The target is a protein from Algibacter lectus containing a right-handed beta helix domain, and the sequence used here may be just one domain of it. The site lies at the start of that sequence, on beta strands and their adjoining loops. Our binder is a 65-residue minibinder.

Target sequence: MGGVHIKGTKNLLVKDCLFDENGTAGQEGFAHNMYLRRVYGAEVRDSRFLNSTSANGINISYSEDIKIYNCEMSGNYFRGVRAANTDGYLVYDCIVQNNGNVGDFS

Starting binder: MEIGPNLKKVKSVDLEEEELPDGRVLQILIFKMKEGDREYRFYFLDVDDELEEIVEEFKEEIKKQ

Backbone model:
């Protein structure tokens, strides 16, 4: 069981949130701190995504126009941020450190 | 639209509204978690009555716990 999932929306803003130690044993790669799917337009800012126990800080799939800034993604099992099948995805002015390994934003 | 943490871990859900300078309504979805006094806040523009319906469903599910 991950932290929060958000699927099928647009013009989303996430701010001033702390996600910490979310995840589920046995669901490695799936139970993220936050999961965005089919989100068309989002701003994620001023938030922290820490210590996912099984997956990424933020996972994004099948989405469009996602901005992530002024955030921290640290200590997560896999990546701080991961995106697939997503167009217009930006990460800037973030602290991304001490995450698992493999790939961008580790 | 689907949204939310595991409702078994949620103490309460609220929906607040704030009018923007241009007249649009910002809807603020707030989950207060049972552990750690955490809150998750999600902000939506241009989402009509769907959020209100979802929040009422969440409130009923939380009561059943």
């Amino acid at each position: 069981m991950g932290g929060v999932h958000i699927k099928g929306t647009k013009n989303l803003l996430v701010k001033d949130c702390l996600f910490d130690e979310n995840g589920t044993a046995g669901q490695e790669g799936f139970a993220h701190n936050m999961y965005l799917r089919r989100v068309y337009g989002a701003e994620v800012r001023d938030s922290r995504f820490l210590n996912s126990t099984s997956a990424n800080g933020i996972n994004i799939s099948y989405s469009e126009d996602i901005k992530i800034y002024n955030c921290e993604m640290s200590g997560n099992y896999f990546r701080g941020v991961r995106a697939a099948n997503t167009d217009g995805y930006l990460v800037y002015d973030c602290i991304v450190q001490n995450n698992g390994n493999v790939g961008d934003f580790s | 639209m689907e949204i939310g943490p595991n409702l078994k871990k949620v103490k309460s859900v609220d929906l607040e509204e704030e009018e923007l300078p241009d007249g649009r309504v910002l809807q603020i979805l707030i989950f207060k978690m049972k552990e750690g006094d955490r809150e998750y806040r999600f902000y939506f523009l241009d989402v009509d009555d769907e959020l209100e319906e979802i929040v009422e469903e969440f409130k009923e599910e939380i009561k059943k716990q």

Every structure and outcome here comes from a prediction model, and none has been checked by experiment. Each variant is built on the best design so far and compared with it. Mutated residues are always the binder's, and the residues they contact are the target's.

Q: Binder Asn6 sits in a loop against target Met1. If we mutate asparagine 6 to tryptophan, which is predicted to bind more tightly, the variant or the starting design?

A: The starting design. The model cannot place the variant with confidence, perhaps because this loop has little room for a bulky indole.

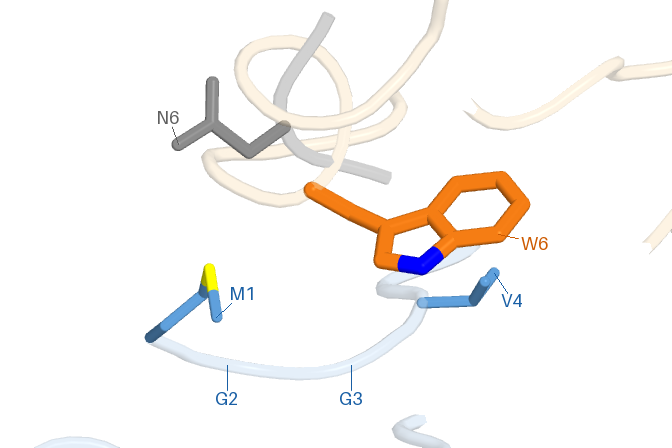
Asparagine 6 to tryptophan near target Met1, Gly2, Gly3 and Val4, with the old side chain gray, the new one orange and target residues blue. Only one of the repeated predictions is pictured each time, with dashes for its possible hydrogen bonds; some don't hold up in repeat predictions, and the text doesn't count them.

Q: The binder's own Met1 rests against target Gly8 and Thr9. What is the predicted effect of methionine 1 to glutamine?

A: Unfavourable: binding suffers, and the pose becomes uncertain. Glutamine is similar in length but polar, so this contact may prefer a greasy side chain.

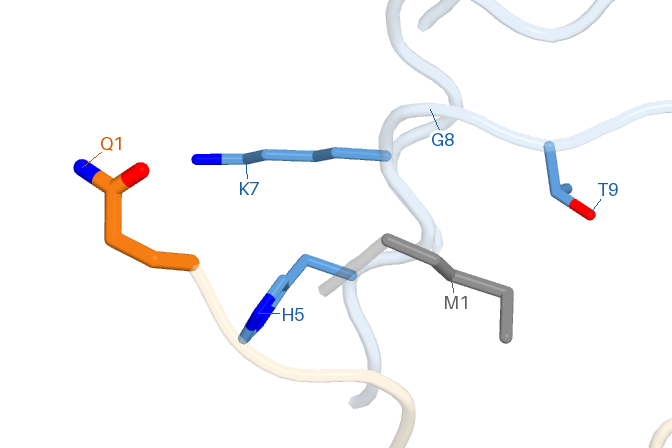
Methionine 1 to glutamine, laid onto the earlier design's pose, near target Gly8 and Thr9.

Q: In the binder's fourth strand, Tyr43 pairs backbones with target Leu13 and touches Leu13 and Lys15, while Phe44 covers Thr9 and Leu12. How does predicted binding shift with tyrosine 43 to phenylalanine plus phenylalanine 44 to valine?

A: Downward, with no reliable pose. Valine may be too short to replace the ring at 44, though the paired mutations can't be separated.

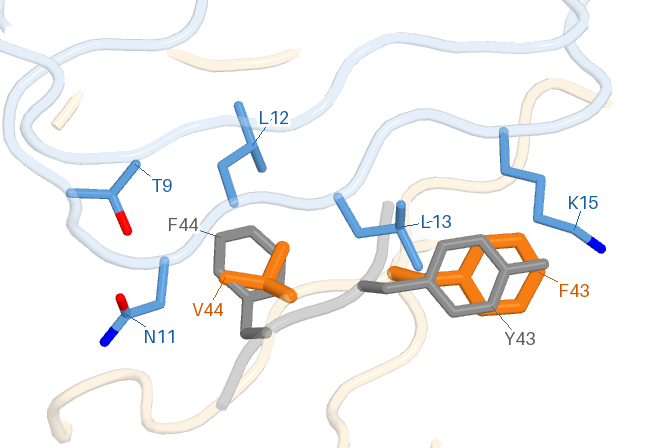
Tyrosine 43 to phenylalanine and phenylalanine 44 to valine, near target Thr9, Leu12, Leu13 and Lys15.

Q: Tyr40 lies against target Val4 and Phe19, and Asp46 grazes Lys10 and Asn11. Does tyrosine 40 to phenylalanine with aspartate 46 to proline beat the starting design?

A: No, predicted binding is weaker and the placement is doubtful. Losing the hydroxyl could matter, as could proline's constraint on the loop backbone.

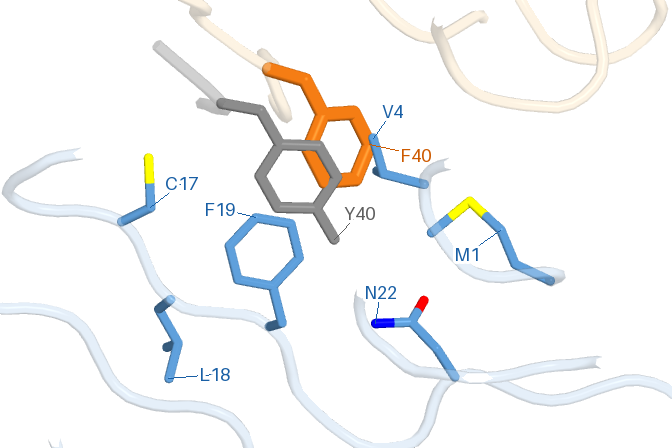
Tyrosine 40 to phenylalanine near target Val4, Cys17, Leu18 and Phe19.

Q: Pro5, in the first strand, touches target Val4. Phe31, in the third, has no lasting target contact. What do proline 5 to alanine and phenylalanine 31 to leucine do?

A: Predicted binding improves, and both mutations are carried forward. Ala5 brushes Met1, Gly3 and Val4, and Leu31 just reaches Val4. Binder Glu2 gains a hydrogen bond to His5 and contact with His5 and Lys7. Removing proline may let the strand settle better, but neither mutation is tested alone.

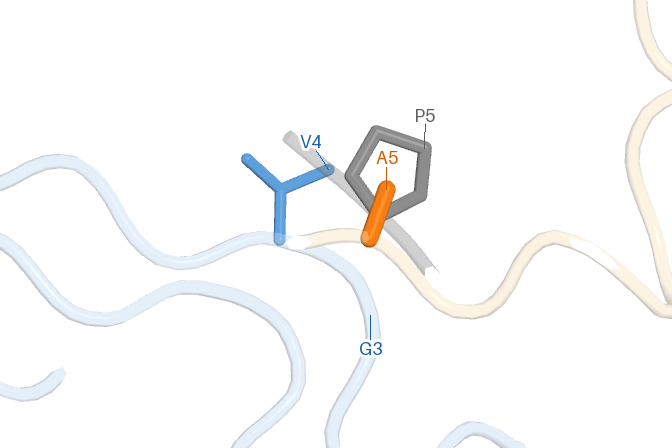
Proline 5 to alanine beside target Gly3 and Val4.

Q: Tyr40 now touches target Val4, Cys17, Leu18 and Phe19 and hydrogen-bonds to Leu18's backbone. Phe42 sits among Val4, Ile6, Val14 and Phe19. How does binding shift with tyrosine 40 to leucine and phenylalanine 42 to histidine?

A: Sharply downward in the prediction, leaving no trustworthy pose. Leucine cannot supply that hydrogen bond, and histidine brings polarity into a hydrophobic patch. Either could be costly.

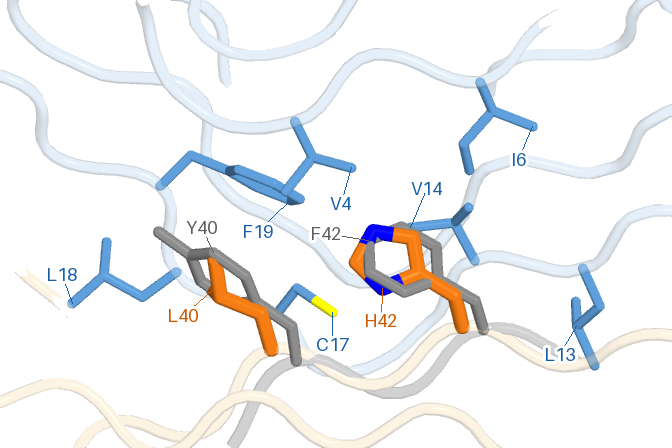
Tyrosine 40 to leucine and phenylalanine 42 to histidine, near target Val4, Ile6, Val14, Leu18 and Phe19.

Q: Tyr43 still pairs with target Leu13 and leans on Leu13 and Lys15. Which should bind more tightly, a tyrosine 43 to aspartate variant or the best design so far?

A: Neither; they look equivalent in the model, so tyrosine stays. Asp43 loses Lys15 but keeps both the backbone pairing and the contact with Leu13, suggesting that the ring is dispensable.

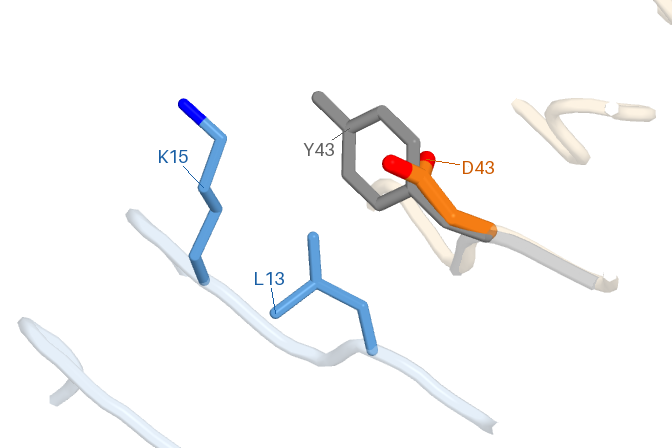
Tyrosine 43 to aspartate beside target Leu13 and Lys15.

Q: Glu2 hydrogen-bonds to target His5, touches His5 and Lys7, and pairs backbones with Lys7. From a loop, Lys9 hydrogen-bonds to Asn22 and the backbone of Asp20 and Glu21. What is the effect of glutamate 2 to valine with lysine 9 to tyrosine?

A: Strongly unfavourable for predicted binding, and the model is unsure where the binder goes. Replacing two long, charged side chains plausibly removes polar anchors at both positions.

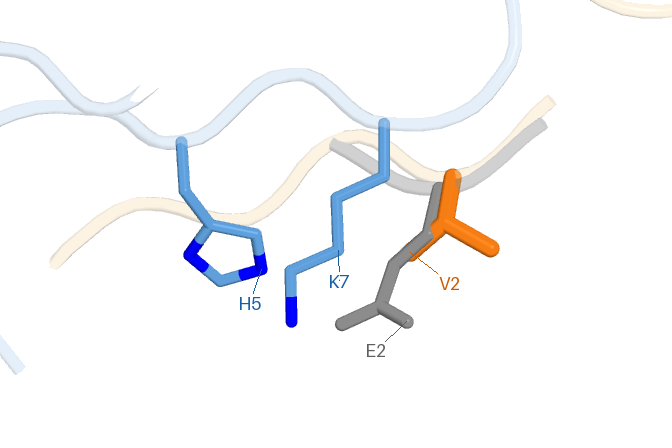
Glutamate 2 to valine beside target His5 and Lys7.

Q: Gly4 hydrogen-bonds to target His5 through its backbone, and Arg41 lightly touches Leu13, Val14, Lys15 and Cys17. How does binding shift with glycine 4 to leucine and arginine 41 to tryptophan?

A: Predicted binding falls steeply, with no dependable pose. Added bulk may obstruct the close approach that strand pairing needs, at either position.

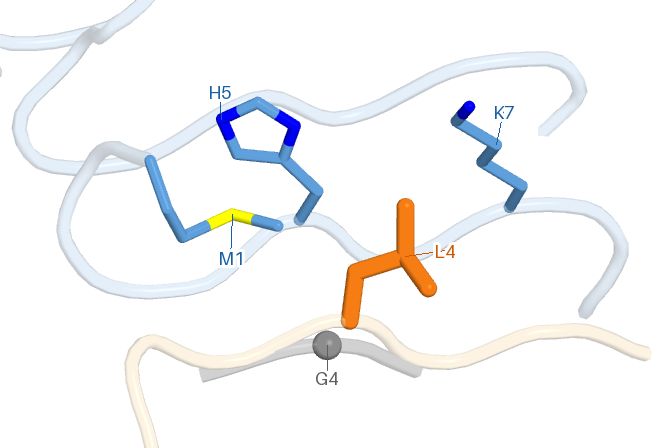
Glycine 4 to leucine near target Met1, His5 and Lys7.

Q: Glu2 engages target His5 and Lys7, while Leu45 grazes Lys10 and Asn11. Does glutamate 2 to threonine with leucine 45 to isoleucine outdo the best design so far?

A: They are predicted to bind about equally, and neither mutation is kept. Thr2 retains only the backbone pairing with Lys7, and Ile45 makes no persistent contact. Glutamate's side-chain contacts therefore look optional, which casts some suspicion on the earlier loss of Lys9.

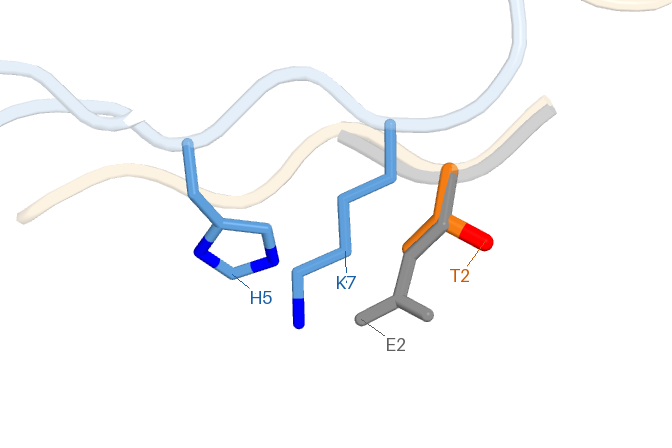
Glutamate 2 to threonine beside target His5 and Lys7.

Q: Met33, in the third strand, has no regular target contact, and Tyr43 lies along Leu13 and Lys15. What is the effect of methionine 33 to histidine with tyrosine 43 to aspartate?

A: Favourable: predicted binding rises, and both are kept. His33 skims Leu18, Asp43 holds Leu13 without Lys15, and binder Lys9 loses its bond to Asn22. Since Asp43 alone was neutral, His33 or the combination is probably responsible, though the contacts hardly explain why.

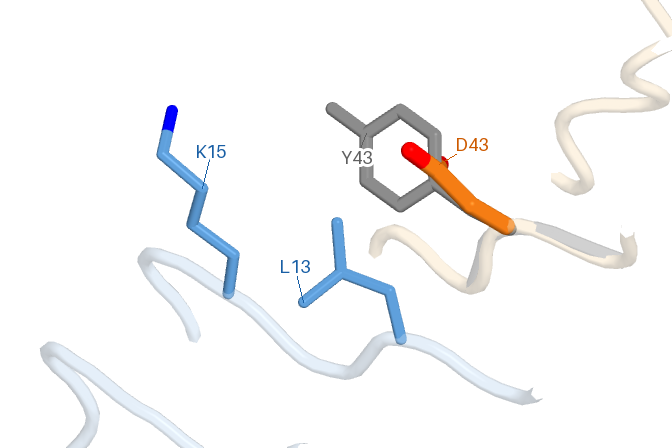
Tyrosine 43 to aspartate, in the paired variant, beside target Leu13 and Lys15.

Q: Asn6 touches target Met1 and pairs backbones with Gly3. Phe44 covers Ile6, Thr9 and Leu12. How does binding shift with asparagine 6 to histidine and phenylalanine 44 to methionine?

A: It is predicted to drop. His6 preserves asparagine's contacts, while Met44 keeps Thr9 and Leu12 but loses Ile6. That hints that a broad ring fills this spot better, without clearing histidine of blame.

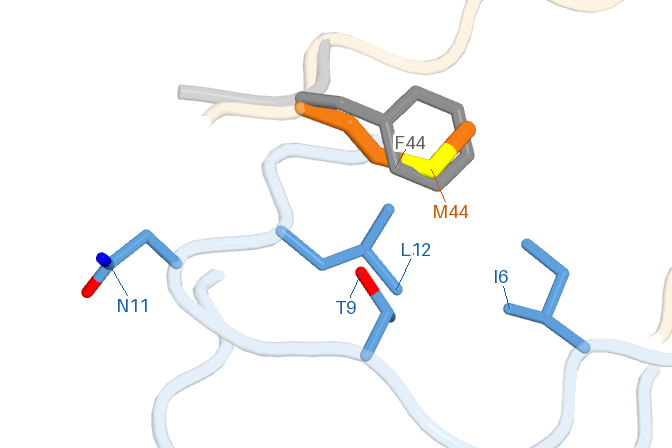
Phenylalanine 44 to methionine near target Ile6, Thr9 and Leu12.

Q: Tyr40 currently rests on target Val4, Cys17 and Phe19. Which binds more tightly, a tyrosine 40 to asparagine variant or the best design so far?

A: The variant, according to the model, and it takes over as the best design so far. Asn40 touches Cys17 and hydrogen-bonds to Leu18's backbone. Binder Phe42 now reaches Cys17 too, and binder Asn6 gains contact with Gly3 and a hydrogen bond to Asn22. A compact amide may satisfy the target backbone while letting its neighbours draw closer.

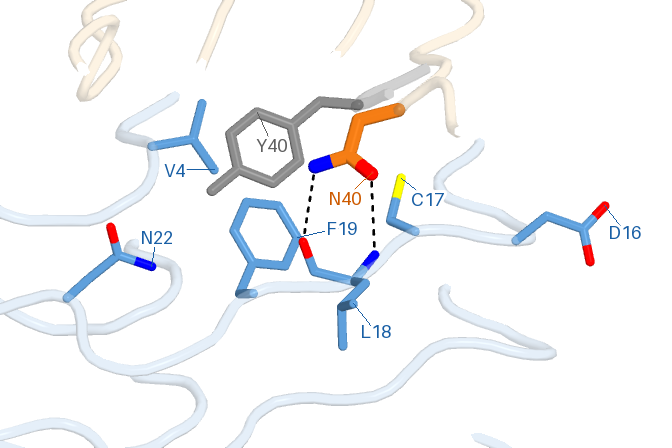
Tyrosine 40 to asparagine near target Val4, Cys17, Leu18 and Phe19.

Q: Asp46 now forms a salt bridge and a backbone hydrogen bond with target Lys10. What does aspartate 46 to glutamate do?

A: Predicted binding is essentially unaltered, so aspartate stays. Glu46 has no consistent target contact, suggesting that this loop's salt bridge contributes little.

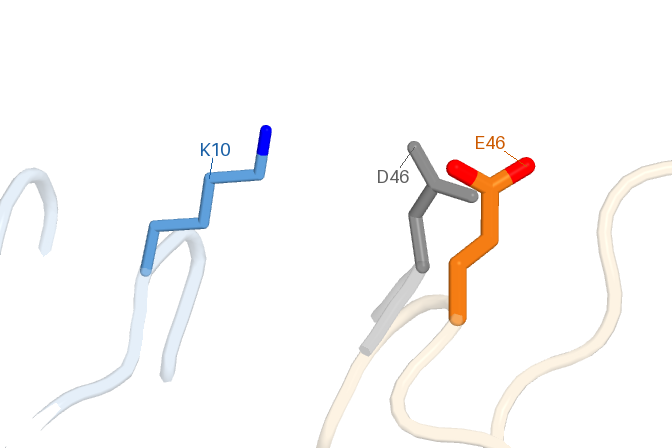
Aspartate 46 to glutamate near target Lys10.

Q: Ile3 nestles against target Ile6, and Glu39 grazes Asp16. How does binding shift with isoleucine 3 to alanine and glutamate 39 to glutamine?

A: Far downward in the model, which loses confidence in the pose. Trimming a hydrophobic contact seems likelier to hurt than the mild change at 39, but this pair can't settle that.

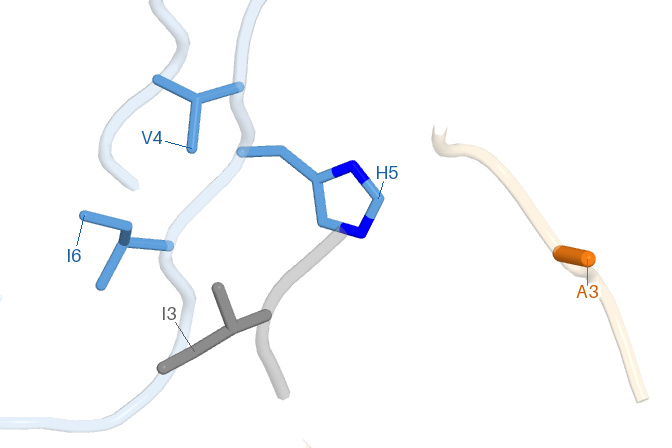
Isoleucine 3 to alanine, laid onto the earlier design's pose, near target Val4, His5 and Ile6.

Q: Gly4 pairs with target His5, and Asn40 touches Cys17 and bonds to Leu18's backbone. How does glycine 4 to threonine with asparagine 40 to valine compare with the best design so far?

A: Its predicted binding is much weaker. Thr4 keeps the backbone pairing and meets Phe30. Val40 touches Met1, Cys17 and Phe19 but lacks the Leu18 bond. Elsewhere, binder Val10 and His33 reach target Met1 and binder Phe42 reaches Leu12, while binder Glu2 loses His5. The new contacts apparently cannot offset the lost hydrogen bonds.

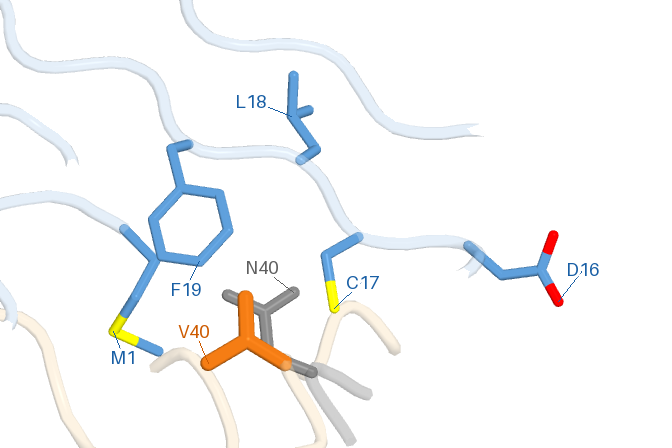
Asparagine 40 to valine near target Met1, Cys17, Leu18 and Phe19.

Q: Starting again from Asn40, with its Cys17 contact and Leu18 bond, what is the effect of asparagine 40 to serine?

A: Predicted binding suffers badly. Ser40 keeps Cys17 but loses the Leu18 bond, probably because it is too short. A new backbone pairing between binder Arg41 and target Lys15 doesn't compensate.

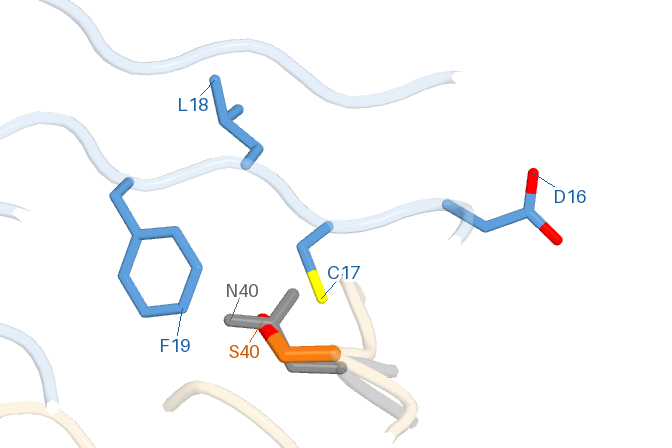
Asparagine 40 to serine near target Cys17 and Leu18.

Q: At the same spot beside target Cys17 and Leu18, how does binding shift with asparagine 40 to glutamate?

A: The model predicts a large fall. Glu40 touches Cys17 and Phe19 without bonding to Leu18. Its longer, charged side chain lacks an amide's hydrogen-bond donor and may sit poorly beside these hydrophobic residues.

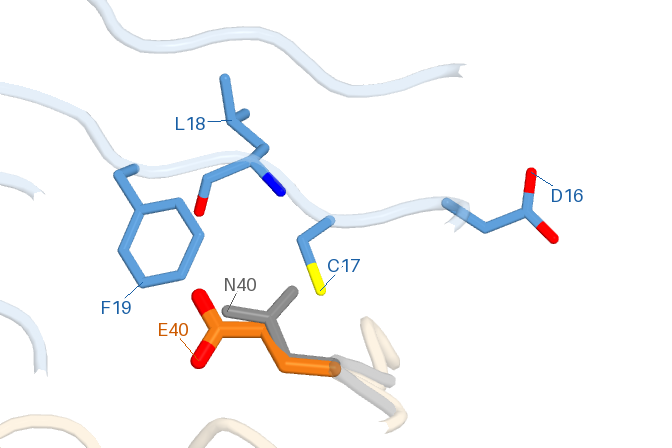
Asparagine 40 to glutamate near target Cys17, Leu18 and Phe19.

Q: Lys32, in the third strand, makes no sustained target contact. Which binds more tightly, a lysine 32 to leucine variant or the best design so far?

A: The variant is predicted to, and the mutation is kept. Leu32 doesn't engage the target either, though binder Lys9 gains a hydrogen bond to Glu21's backbone. Leucine may steady the binder's sheet, but the contacts leave the cause open.

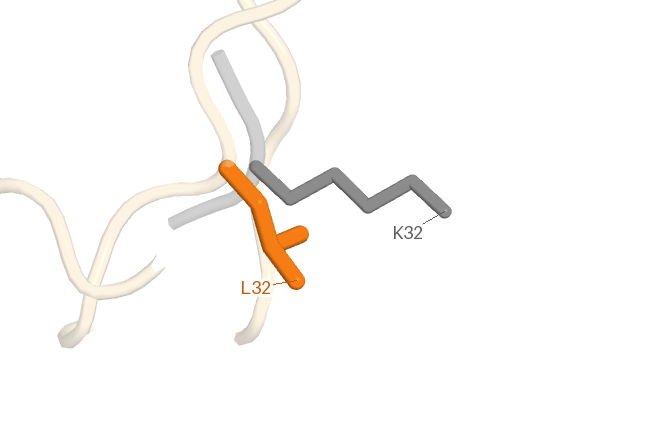
Lysine 32 to leucine, with no target residue close enough to be drawn.

That variant is the best design overall, with a confidently modelled interface and far better predicted binding than the start. It carries Ala5, Leu31, Leu32, His33, Asn40 and Asp43.

Final binder: MEIGANLKKVKSVDLEEEELPDGRVLQILILLHKEGDRENRFDFLDVDDELEEIVEEFKEEIKKQ

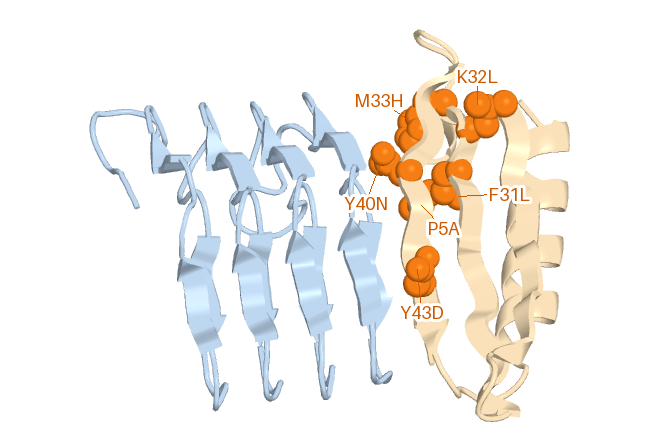
The final complex, with the target pale blue, the binder pale orange and side chains that differ from the start as orange spheres.

For this target, the predictions favor backbone pairing along two binder strands: positions 2 and 4 with target Lys7 and His5, and positions 43 and 45 with Leu13 and Asn11. Alongside that pairing, they favor hydrophobic side chains, with binder Ile3, Phe42 and Phe44 covering a patch that includes target Val4, Ile6, Leu12, Val14 and Phe19, and binder Met1 against Gly8 and Thr9.

The clearest preference is for asparagine at binder position 40, bonding to the target's Leu18 backbone. Binder Asn6 and Lys9 add hydrogen bonds to the target's loops, while side chains at 2, 43 and 46 tolerate some change. The predictions argue against serine or glutamate at 40, tryptophan at 6 and glutamine at 1. More tentatively, since the evidence comes from paired mutations, they discourage replacing Gly4 or shrinking or polarising the hydrophobic side chains at 3, 42 and 44.